Design review of a minibinder against a response regulatory domain

A phenylalanine on a target helix, with a glutamate and a leucine on the following turns, was the landmark of this site. The target was a response regulatory domain-containing protein from the Bacteroidota/Chlorobiota group.

Target sequence: MKKLLIVDDEKDYLNSLVVSLRKKFDITFATNYSSALGELQKGVDIALIDIRLVKNDEKNIDGLKILEWIKMNKPEISAFIMSSYTEFSYAEHALNLGAKHFFKKPIDIISLTAILQEKG

Starting binder, 71 residues: MSEDEKLAEELAEEVEEAAEAVGEEYGPKGQYAMWELLKRLYAKLLARVNKKLARKIMERVWDKFFELAEQ

Predicted starting complex, target first:
């Protein structure tokens, strides 16, 4: 099974993704920028990353900074973005940084699993 | 309506038709093609108009695509 890192500061949603995906992937998770980098350095095959990782900061884009770190340091990792927000500026940023896909939350689990298996 | 706005309207209609065709052919797999299609459309726009206008057009296309995906 491929190793999947899920990064999301919303713990209830993060847990729901872990439960739904653990049958198909070897899952590790993080809730912030620093811990995500720690998990990335240990080695993963796939990363699914929420853009906003700091509550009460509408302009937080730490997830896009993680994506940038992957592009610069471990480009072999298949990186995916998820977000509750669909403004094109986020999609454009993710596209320029090499994201394999951009998911609008809440994400359909069947579609998520299929896309991670196909592109991950 | 400027030529750029007319182009934006025509592209939005094409994406709507393409998304429907992909959905009919692929079902849940239609979402696989979404990101690649948007990348190709953005590249085509950047070849024809400046980046500010390309982003404005893509914003409309992007919003429309999610409207169609939720049906």
């Amino acid at each position: 099974m491929k190793k999947l890192l899920i990064v999301d500061d919303e713990k209830d949603y993060l847990n729901s993704l872990v439960v739904s995906l653990r049958k198909k992937f070897d899952i590790t998770f993080a809730t912030n920028y620093s811990s995500a980098l720690g998990e990335l350095q240990k080695g993963v095959d796939i990363a699914l990353i929420d853009i906003r990782l700091v509550k009460n900061d509408e302009k937080n884009i730490d997830g896009l900074k993680i994506l940038e770190w992957i592009k610069m340091n471990k480009p072999e990792i298949s990186a995916f973005i998820m977000s509750s927000y669909t403004e094109f500026s986020y999609a454009e940023h993710a596209l320029n940084l090499g994201a394999k896909h951009f998911f609008k939350k809440p994400i359909d689990i069947i579609s998520l699993t299929a896309i991670l298996q196909e592109k991950g | 309506m400027s030529e750029d706005e007319k182009l934006a309207e025509e592209l939005a209609e094409e994406v709507e038709e393409a998304a429907e065709a992909v959905g009919e052919e692929y079902g849940p797999k239609g979402q696989y093609a979404m990101w690649e299609l948007l990348k190709r459309l953005y590249a085509k726009l950047l070849a024809r108009v400046n980046k500010k206008l390309a982003r404005k057009i893509m914003e409309r296309v992007w919003d429309k695509f999610f409207e169609l995906a939720e049906q």

All structures and binding outcomes here were predictions, with no experimental measurements behind them.

The binder initially met the target through its second and third helices. Its Tyr42, Met58, Glu59 and Trp62 surrounded that phenylalanine, target Phe88, while its Trp35 lay against target Leu95 and Phe102 and its Arg55 paired with target Glu92. Each mutant was made from, and compared with, the best binder so far, called the working design.

With methionine 58 changed to phenylalanine, binding was predicted to be poorer. The methionine, on helix 3, had rested against target Phe88, and the mutant could not be placed reliably. A rigid ring may not have fitted where a flexible chain had.

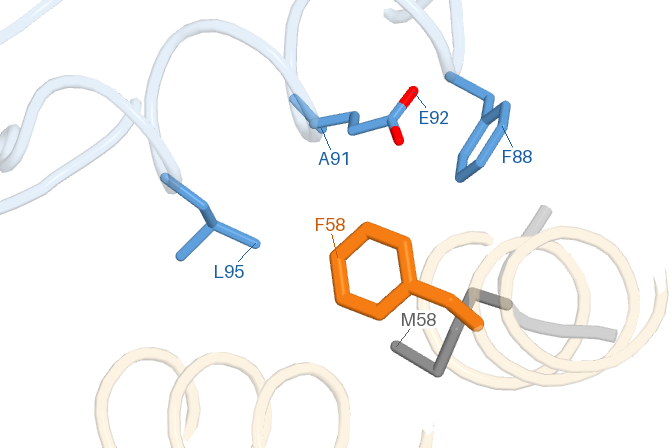
Methionine 58 to phenylalanine, with the old side chain gray, the new one orange, and target Phe88, Ala91, Glu92 and Leu95 blue. Here and below, any dashes link polar atoms that lie close in one sampled model; some don't hold up in repeat predictions, and the text doesn't count them.

Predicted affinity after glycine 23 to alanine and tyrosine 42 to arginine stood above that of the working design, and both edits were kept. On helix 2, the tyrosine had touched target Phe88 and hydrogen-bonded to Glu92; the arginine instead lay along target Leu95 and hydrogen-bonded to Asn96. Elsewhere, binder Gln31 gained a hydrogen bond to the backbone of target Lys104. Position 23 made no lasting contact, though alanine may have steadied helix 1. The credit could not be divided.

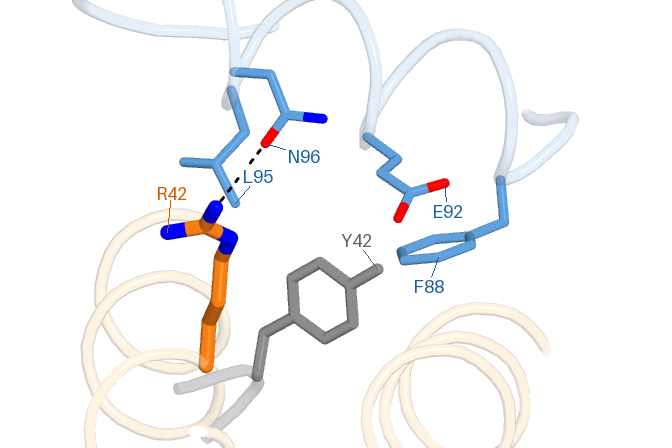
Tyrosine 42 to arginine, with target Phe88, Glu92, Leu95 and Asn96.

By the model's reckoning, the mutant with lysine 39 to methionine and glutamate 59 to phenylalanine was a weaker binder than the working design. Met39 stayed against target Leu95 and removed a positive charge near target Lys119, while Phe59 still met target Phe88. Binder Arg55, however, lost its contact with that ring, perhaps crowded out by the new phenylalanine.

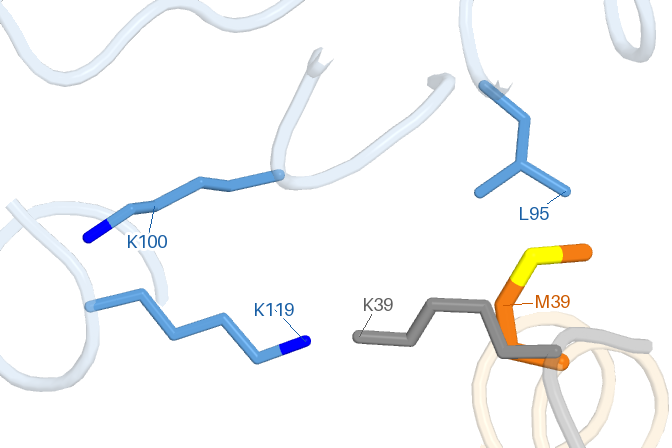
Lysine 39 to methionine, with target Leu95, Lys100 and Lys119.

Following lysine 29 to asparagine and phenylalanine 66 to serine, the modelled complex showed impaired binding. Lys29 on helix 2 had leaned on target Asp108, whereas asparagine only grazed target Ser111. On helix 3, serine gave up the ring's packing against target Thr86 and Lys104. Either shortening could have been responsible.

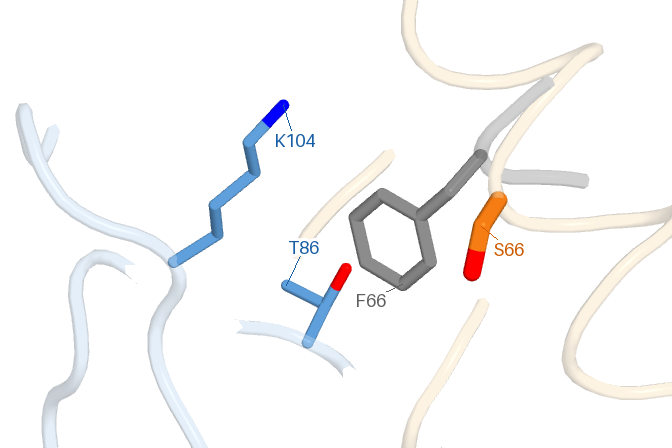
Phenylalanine 66 to serine, with target Thr86 and Lys104.

Next to the working design, the mutant with arginine 42 to leucine and arginine 55 to glutamine was predicted to bind far worse. No dependable arrangement of the complex emerged. Leucine could not supply Arg42's hydrogen bond to target Asn96, nor glutamine Arg55's salt bridge to target Glu92, so the loss of one or both polar links was a plausible cause.

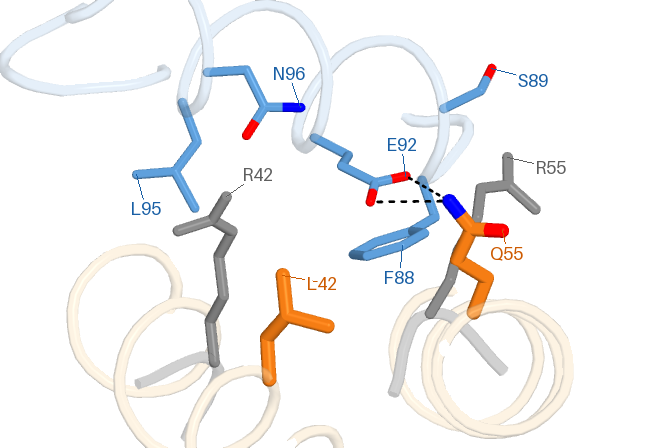
Arginine 42 to leucine and arginine 55 to glutamine, with target Phe88, Glu92, Leu95 and Asn96.

With lysine 39 changed to glutamate, binding was expected to be much poorer. The lysine had lain against target Leu95 and near target Lys119, so reversing its charge might have seemed attractive, yet the mutant found no convincing position on the target. Glutamate's shorter, charged chain may have covered the leucine poorly. Neither replacement of this lysine suggested that the nearby like charge needed fixing.

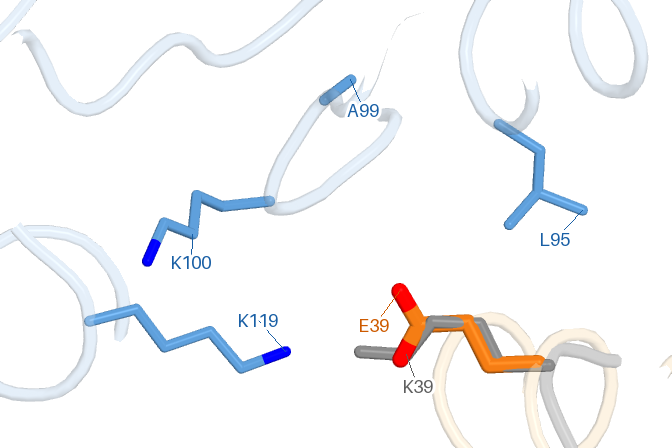
Lysine 39 to glutamate, with target Leu95, Ala99, Lys100 and Lys119.

Computed affinity after phenylalanine 66 to tryptophan stood far above that of the working design, and the edit was carried forward. Both rings lay against target Thr86 and Lys104. The larger indole probably covered more of the threonine and of the lysine's hydrocarbon stem, a reading consistent with the earlier decline of the mutant carrying serine here.

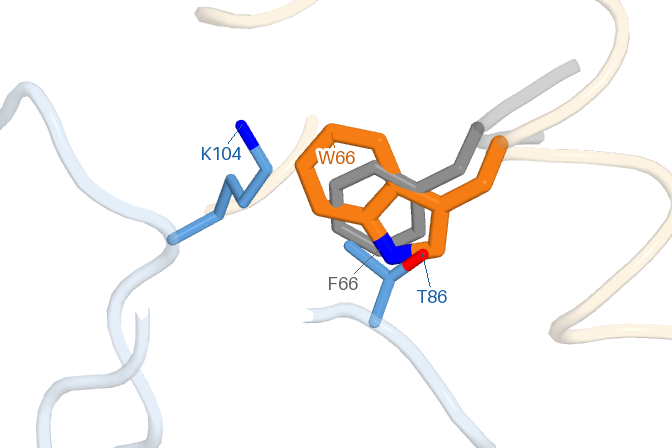
Phenylalanine 66 to tryptophan, with target Thr86 and Lys104.

The model rated the mutant with glutamine 31 to glutamate and glutamate 36 to glutamine a much weaker binder than the working design. Glu31 kept the hydrogen bond to the backbone of target Lys104, but its packing shifted to target His101 and Phe103. Gln36 lost a salt bridge to target Lys119 and merely brushed Lys100. Also on helix 2, Lys29 parted from target Asp108, and Tyr32 lost a backbone hydrogen bond to target His101 while gaining contact with Lys119. Moving the negative charge may have unsettled this whole stretch.

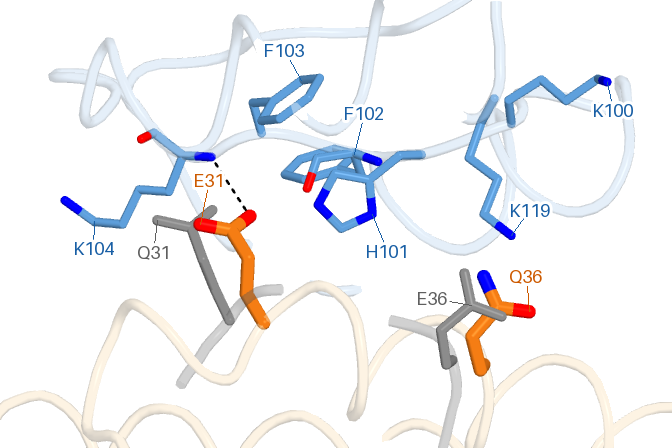
Glutamine 31 to glutamate and glutamate 36 to glutamine, with target His101, Phe103, Lys104 and Lys119.

Following leucine 38 to glutamate and arginine 55 to histidine, predicted binding was severely impaired. The mutant's placement was uncertain, leaving only the old contacts as a guide. Leu38 on helix 2 had sat against target Phe88 and Leu95, a greasy setting for a carboxylate, and histidine, short and mostly neutral, was unlikely to preserve the salt bridge to target Glu92.

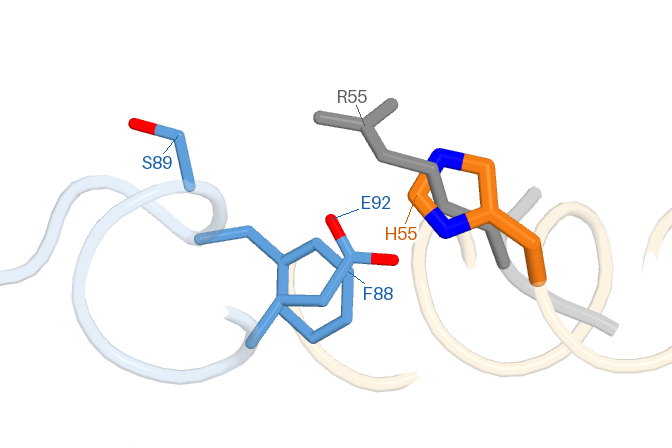
Arginine 55 to histidine, overlaid on the earlier design's pose, with target Phe88, Ser89 and Glu92.

Beside the working design, the mutant with arginine 55 to glutamine and glutamate 59 to aspartate bound far worse in the model. Both original helix 3 residues had touched target Phe88, and the shorter pair yielded no trustworthy complex. Replacing Arg55 had again accompanied a large loss, suggesting that its bridge to target Glu92 mattered, though it was not edited alone.

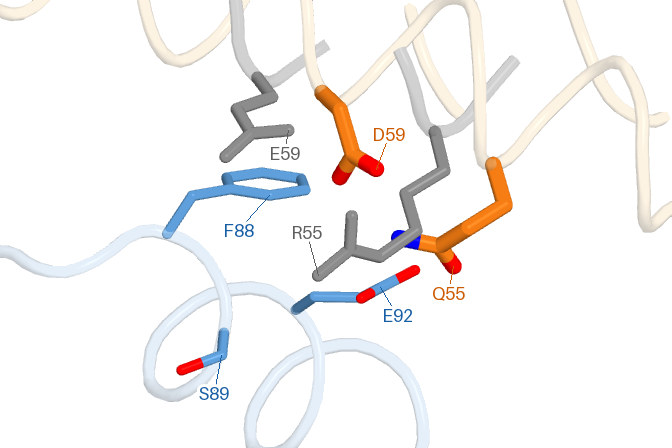
Arginine 55 to glutamine and glutamate 59 to aspartate, overlaid on the earlier design's pose, with target Phe88, Ser89 and Glu92.

When glutamate 36 to aspartate was combined with tryptophan 62 to asparagine, binding was predicted to be poorer. Asp36 retained the salt bridge to target Lys119. Asn62 still hydrogen-bonded to the backbone of target Thr86 and touched Phe88, but no longer reached target Ala91 or Phe102, and binder Leu38 slipped off Phe88. With those polar links intact, lost hydrophobic packing seemed the likelier explanation.

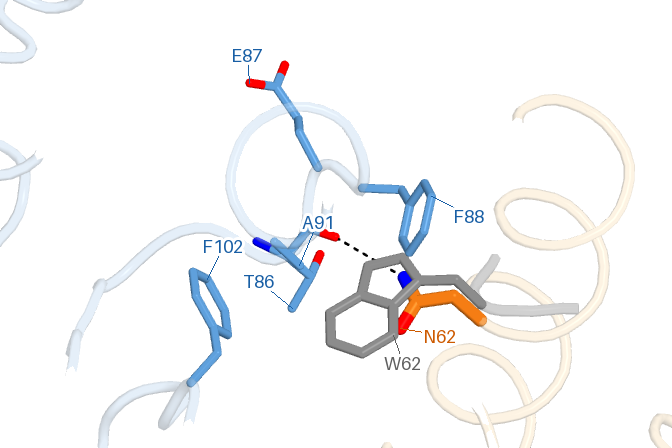
Tryptophan 62 to asparagine, with target Thr86, Phe88, Ala91 and Phe102.

Modelled affinity after alanine 33 to glutamate and glutamate 36 to isoleucine rose above that of the working design, and both edits were adopted. Neither new helix 2 residue held a consistent contact with the target. The salt bridge to target Lys119 disappeared, as did the contacts of binder Tyr32 with target His101. That bridge was evidently dispensable, but the contacts did not explain the gain.

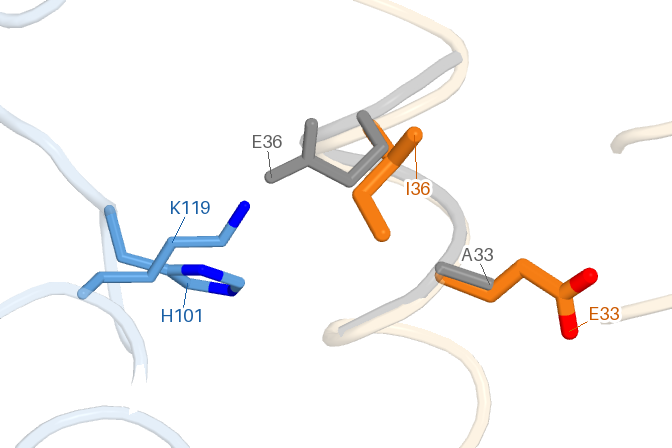
Alanine 33 to glutamate and glutamate 36 to isoleucine, with target His101 and Lys119.

By the model's estimate, glutamate 59 to aspartate alone made a much weaker binder than the working design. Glutamate had pressed against target Phe88; aspartate, one methylene shorter, only skimmed it and Ser89. Binder Tyr32 also lost target Ile107 and Asp108, and binder Leu38 lost target Leu95, while a new salt bridge from binder Arg42 to target Glu92 did not compensate. Since the charge was unchanged, reach or aspartate's poorer fit in a helix probably mattered. This edit might also have explained much of the loss when it was paired with arginine 55 to glutamine.

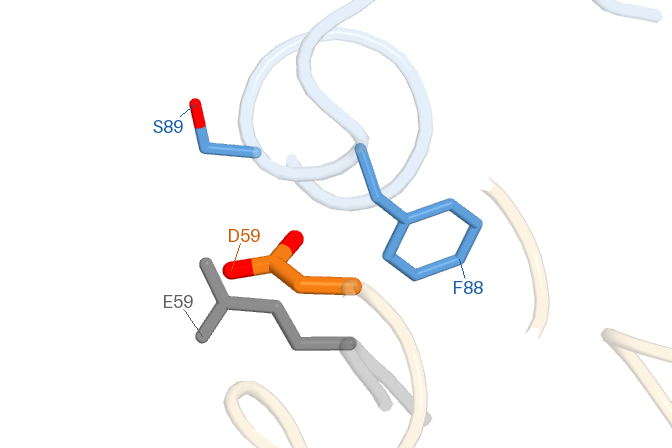
Glutamate 59 to aspartate, with target Phe88 and Ser89.

Following tyrosine 32 to proline and leucine 45 to tyrosine, the computed complex showed greatly impaired binding. Tyr32 had spread across target Phe103, Ile107, Asp108, Ser111 and Ile115 and hydrogen-bonded to the Asp108 backbone. Proline kept only Ile115 and may also have distorted helix 2. Position 45 stayed clear of the target, making proline the stronger suspect.

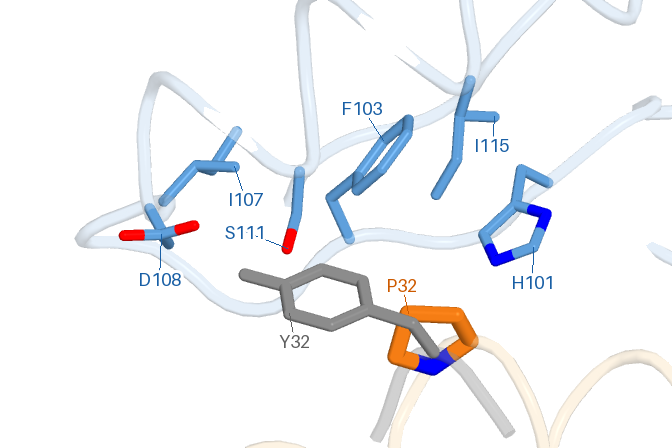
Tyrosine 32 to proline, with target Phe103, Ile107, Asp108, Ser111 and Ile115.

Next to the working design, the mutant with asparagine 50 to serine and alanine 54 to valine was predicted to bind about equally well, and it was not kept. Neither position, in a loop and on helix 3 respectively, engaged the target before or after. Binder Trp35 and Leu38 lost some packing and Trp62 gained some against target Thr86, with little apparent net effect.

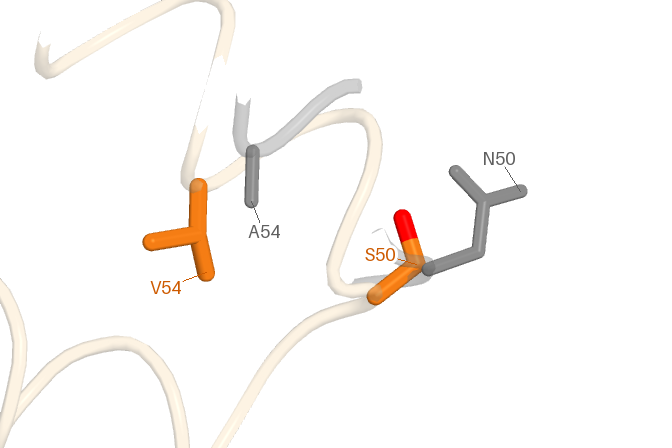
Asparagine 50 to serine and alanine 54 to valine, with no target residue near enough to draw.

When tyrosine 32 to proline came with valine 61 to alanine, binding was expected to be far poorer. Position 61 on helix 3 had no persistent target contact, and Pro32 again reached only target Ile115. The same loss with a different companion edit strengthened the case against proline, without separating the missing ring from a disturbed helix.

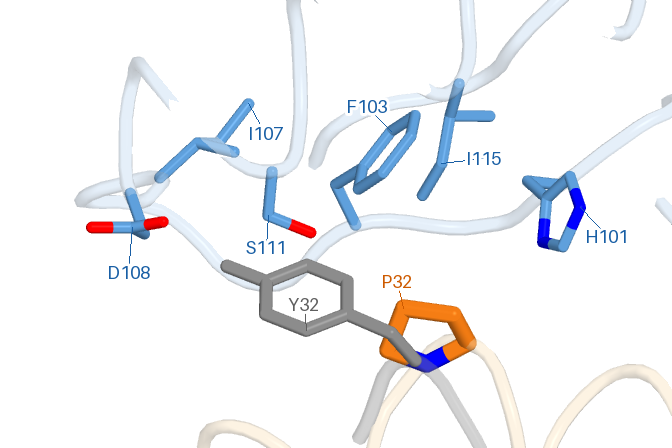
Tyrosine 32 to proline, with target His101, Phe103, Ile107, Asp108, Ser111 and Ile115.

Predicted affinity after glutamine 31 to tyrosine and tryptophan 62 to leucine fell far below that of the working design. The mutant had no well-defined bound position. The original residues had hydrogen-bonded to the target backbone at Lys104 and Thr86, respectively. Leucine lacked the indole's donor and breadth, and tyrosine may have been too bulky to stand in for glutamine.

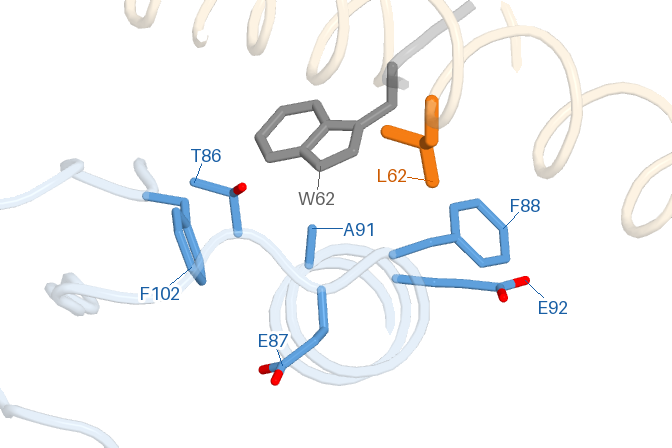
Tryptophan 62 to leucine, with target Thr86, Phe88, Ala91 and Phe102.

The best design overall carried glycine 23 to alanine, alanine 33 to glutamate, glutamate 36 to isoleucine, tyrosine 42 to arginine and phenylalanine 66 to tryptophan. It was predicted to bind far better than the starting binder, with a confidently modelled interface.

Final sequence: MSEDEKLAEELAEEVEEAAEAVAEEYGPKGQYEMWILLKRLRAKLLARVNKKLARKIMERVWDKFWELAEQ

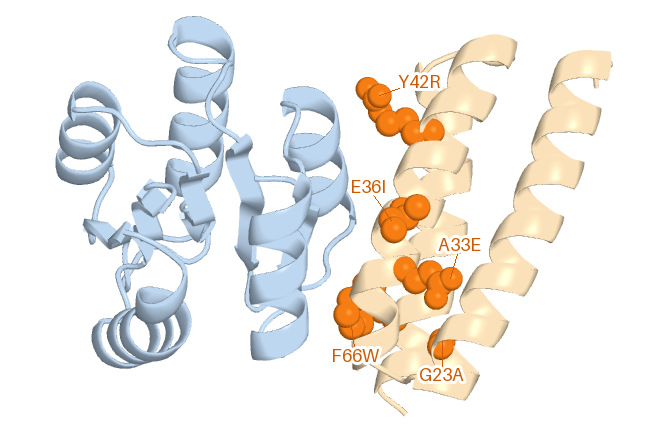
The final complex, with the target pale blue, the binder pale orange and side chains that differ from the start as orange spheres.

The predictions favored large aromatic side chains on the binder: tryptophan at 66 over target Thr86 and Lys104, the clearest single gain; tryptophan at 62 against target Phe88, Ala91 and Phe102; and tyrosine at 32 across the patch around target Ile107. Binder Trp35 lay against target Leu95 and Phe102 but went untested. Around target Phe88 and Leu95, the preferred binder residues offered nonaromatic hydrocarbon surface with enough reach: Leu38, Lys39, Met58 and Glu59. The favored polar links, supported only by paired edits, ran from binder Gln31, Arg42 and Arg55 to the target's Lys104 backbone, Asn96 and Glu92, respectively. Binder Glu70 added an untested salt bridge to target Lys104.

On the evidence of single edits, the predictions disfavored phenylalanine at binder position 58, glutamate at 39 and aspartate at 59. Paired edits also argued against proline at 32, acids at 31 or 38, smaller residues at 62 or 66, and giving up Arg55. Overall, they favored preserving close packing around target Phe88 and Leu95 over matching the charge of target Lys119.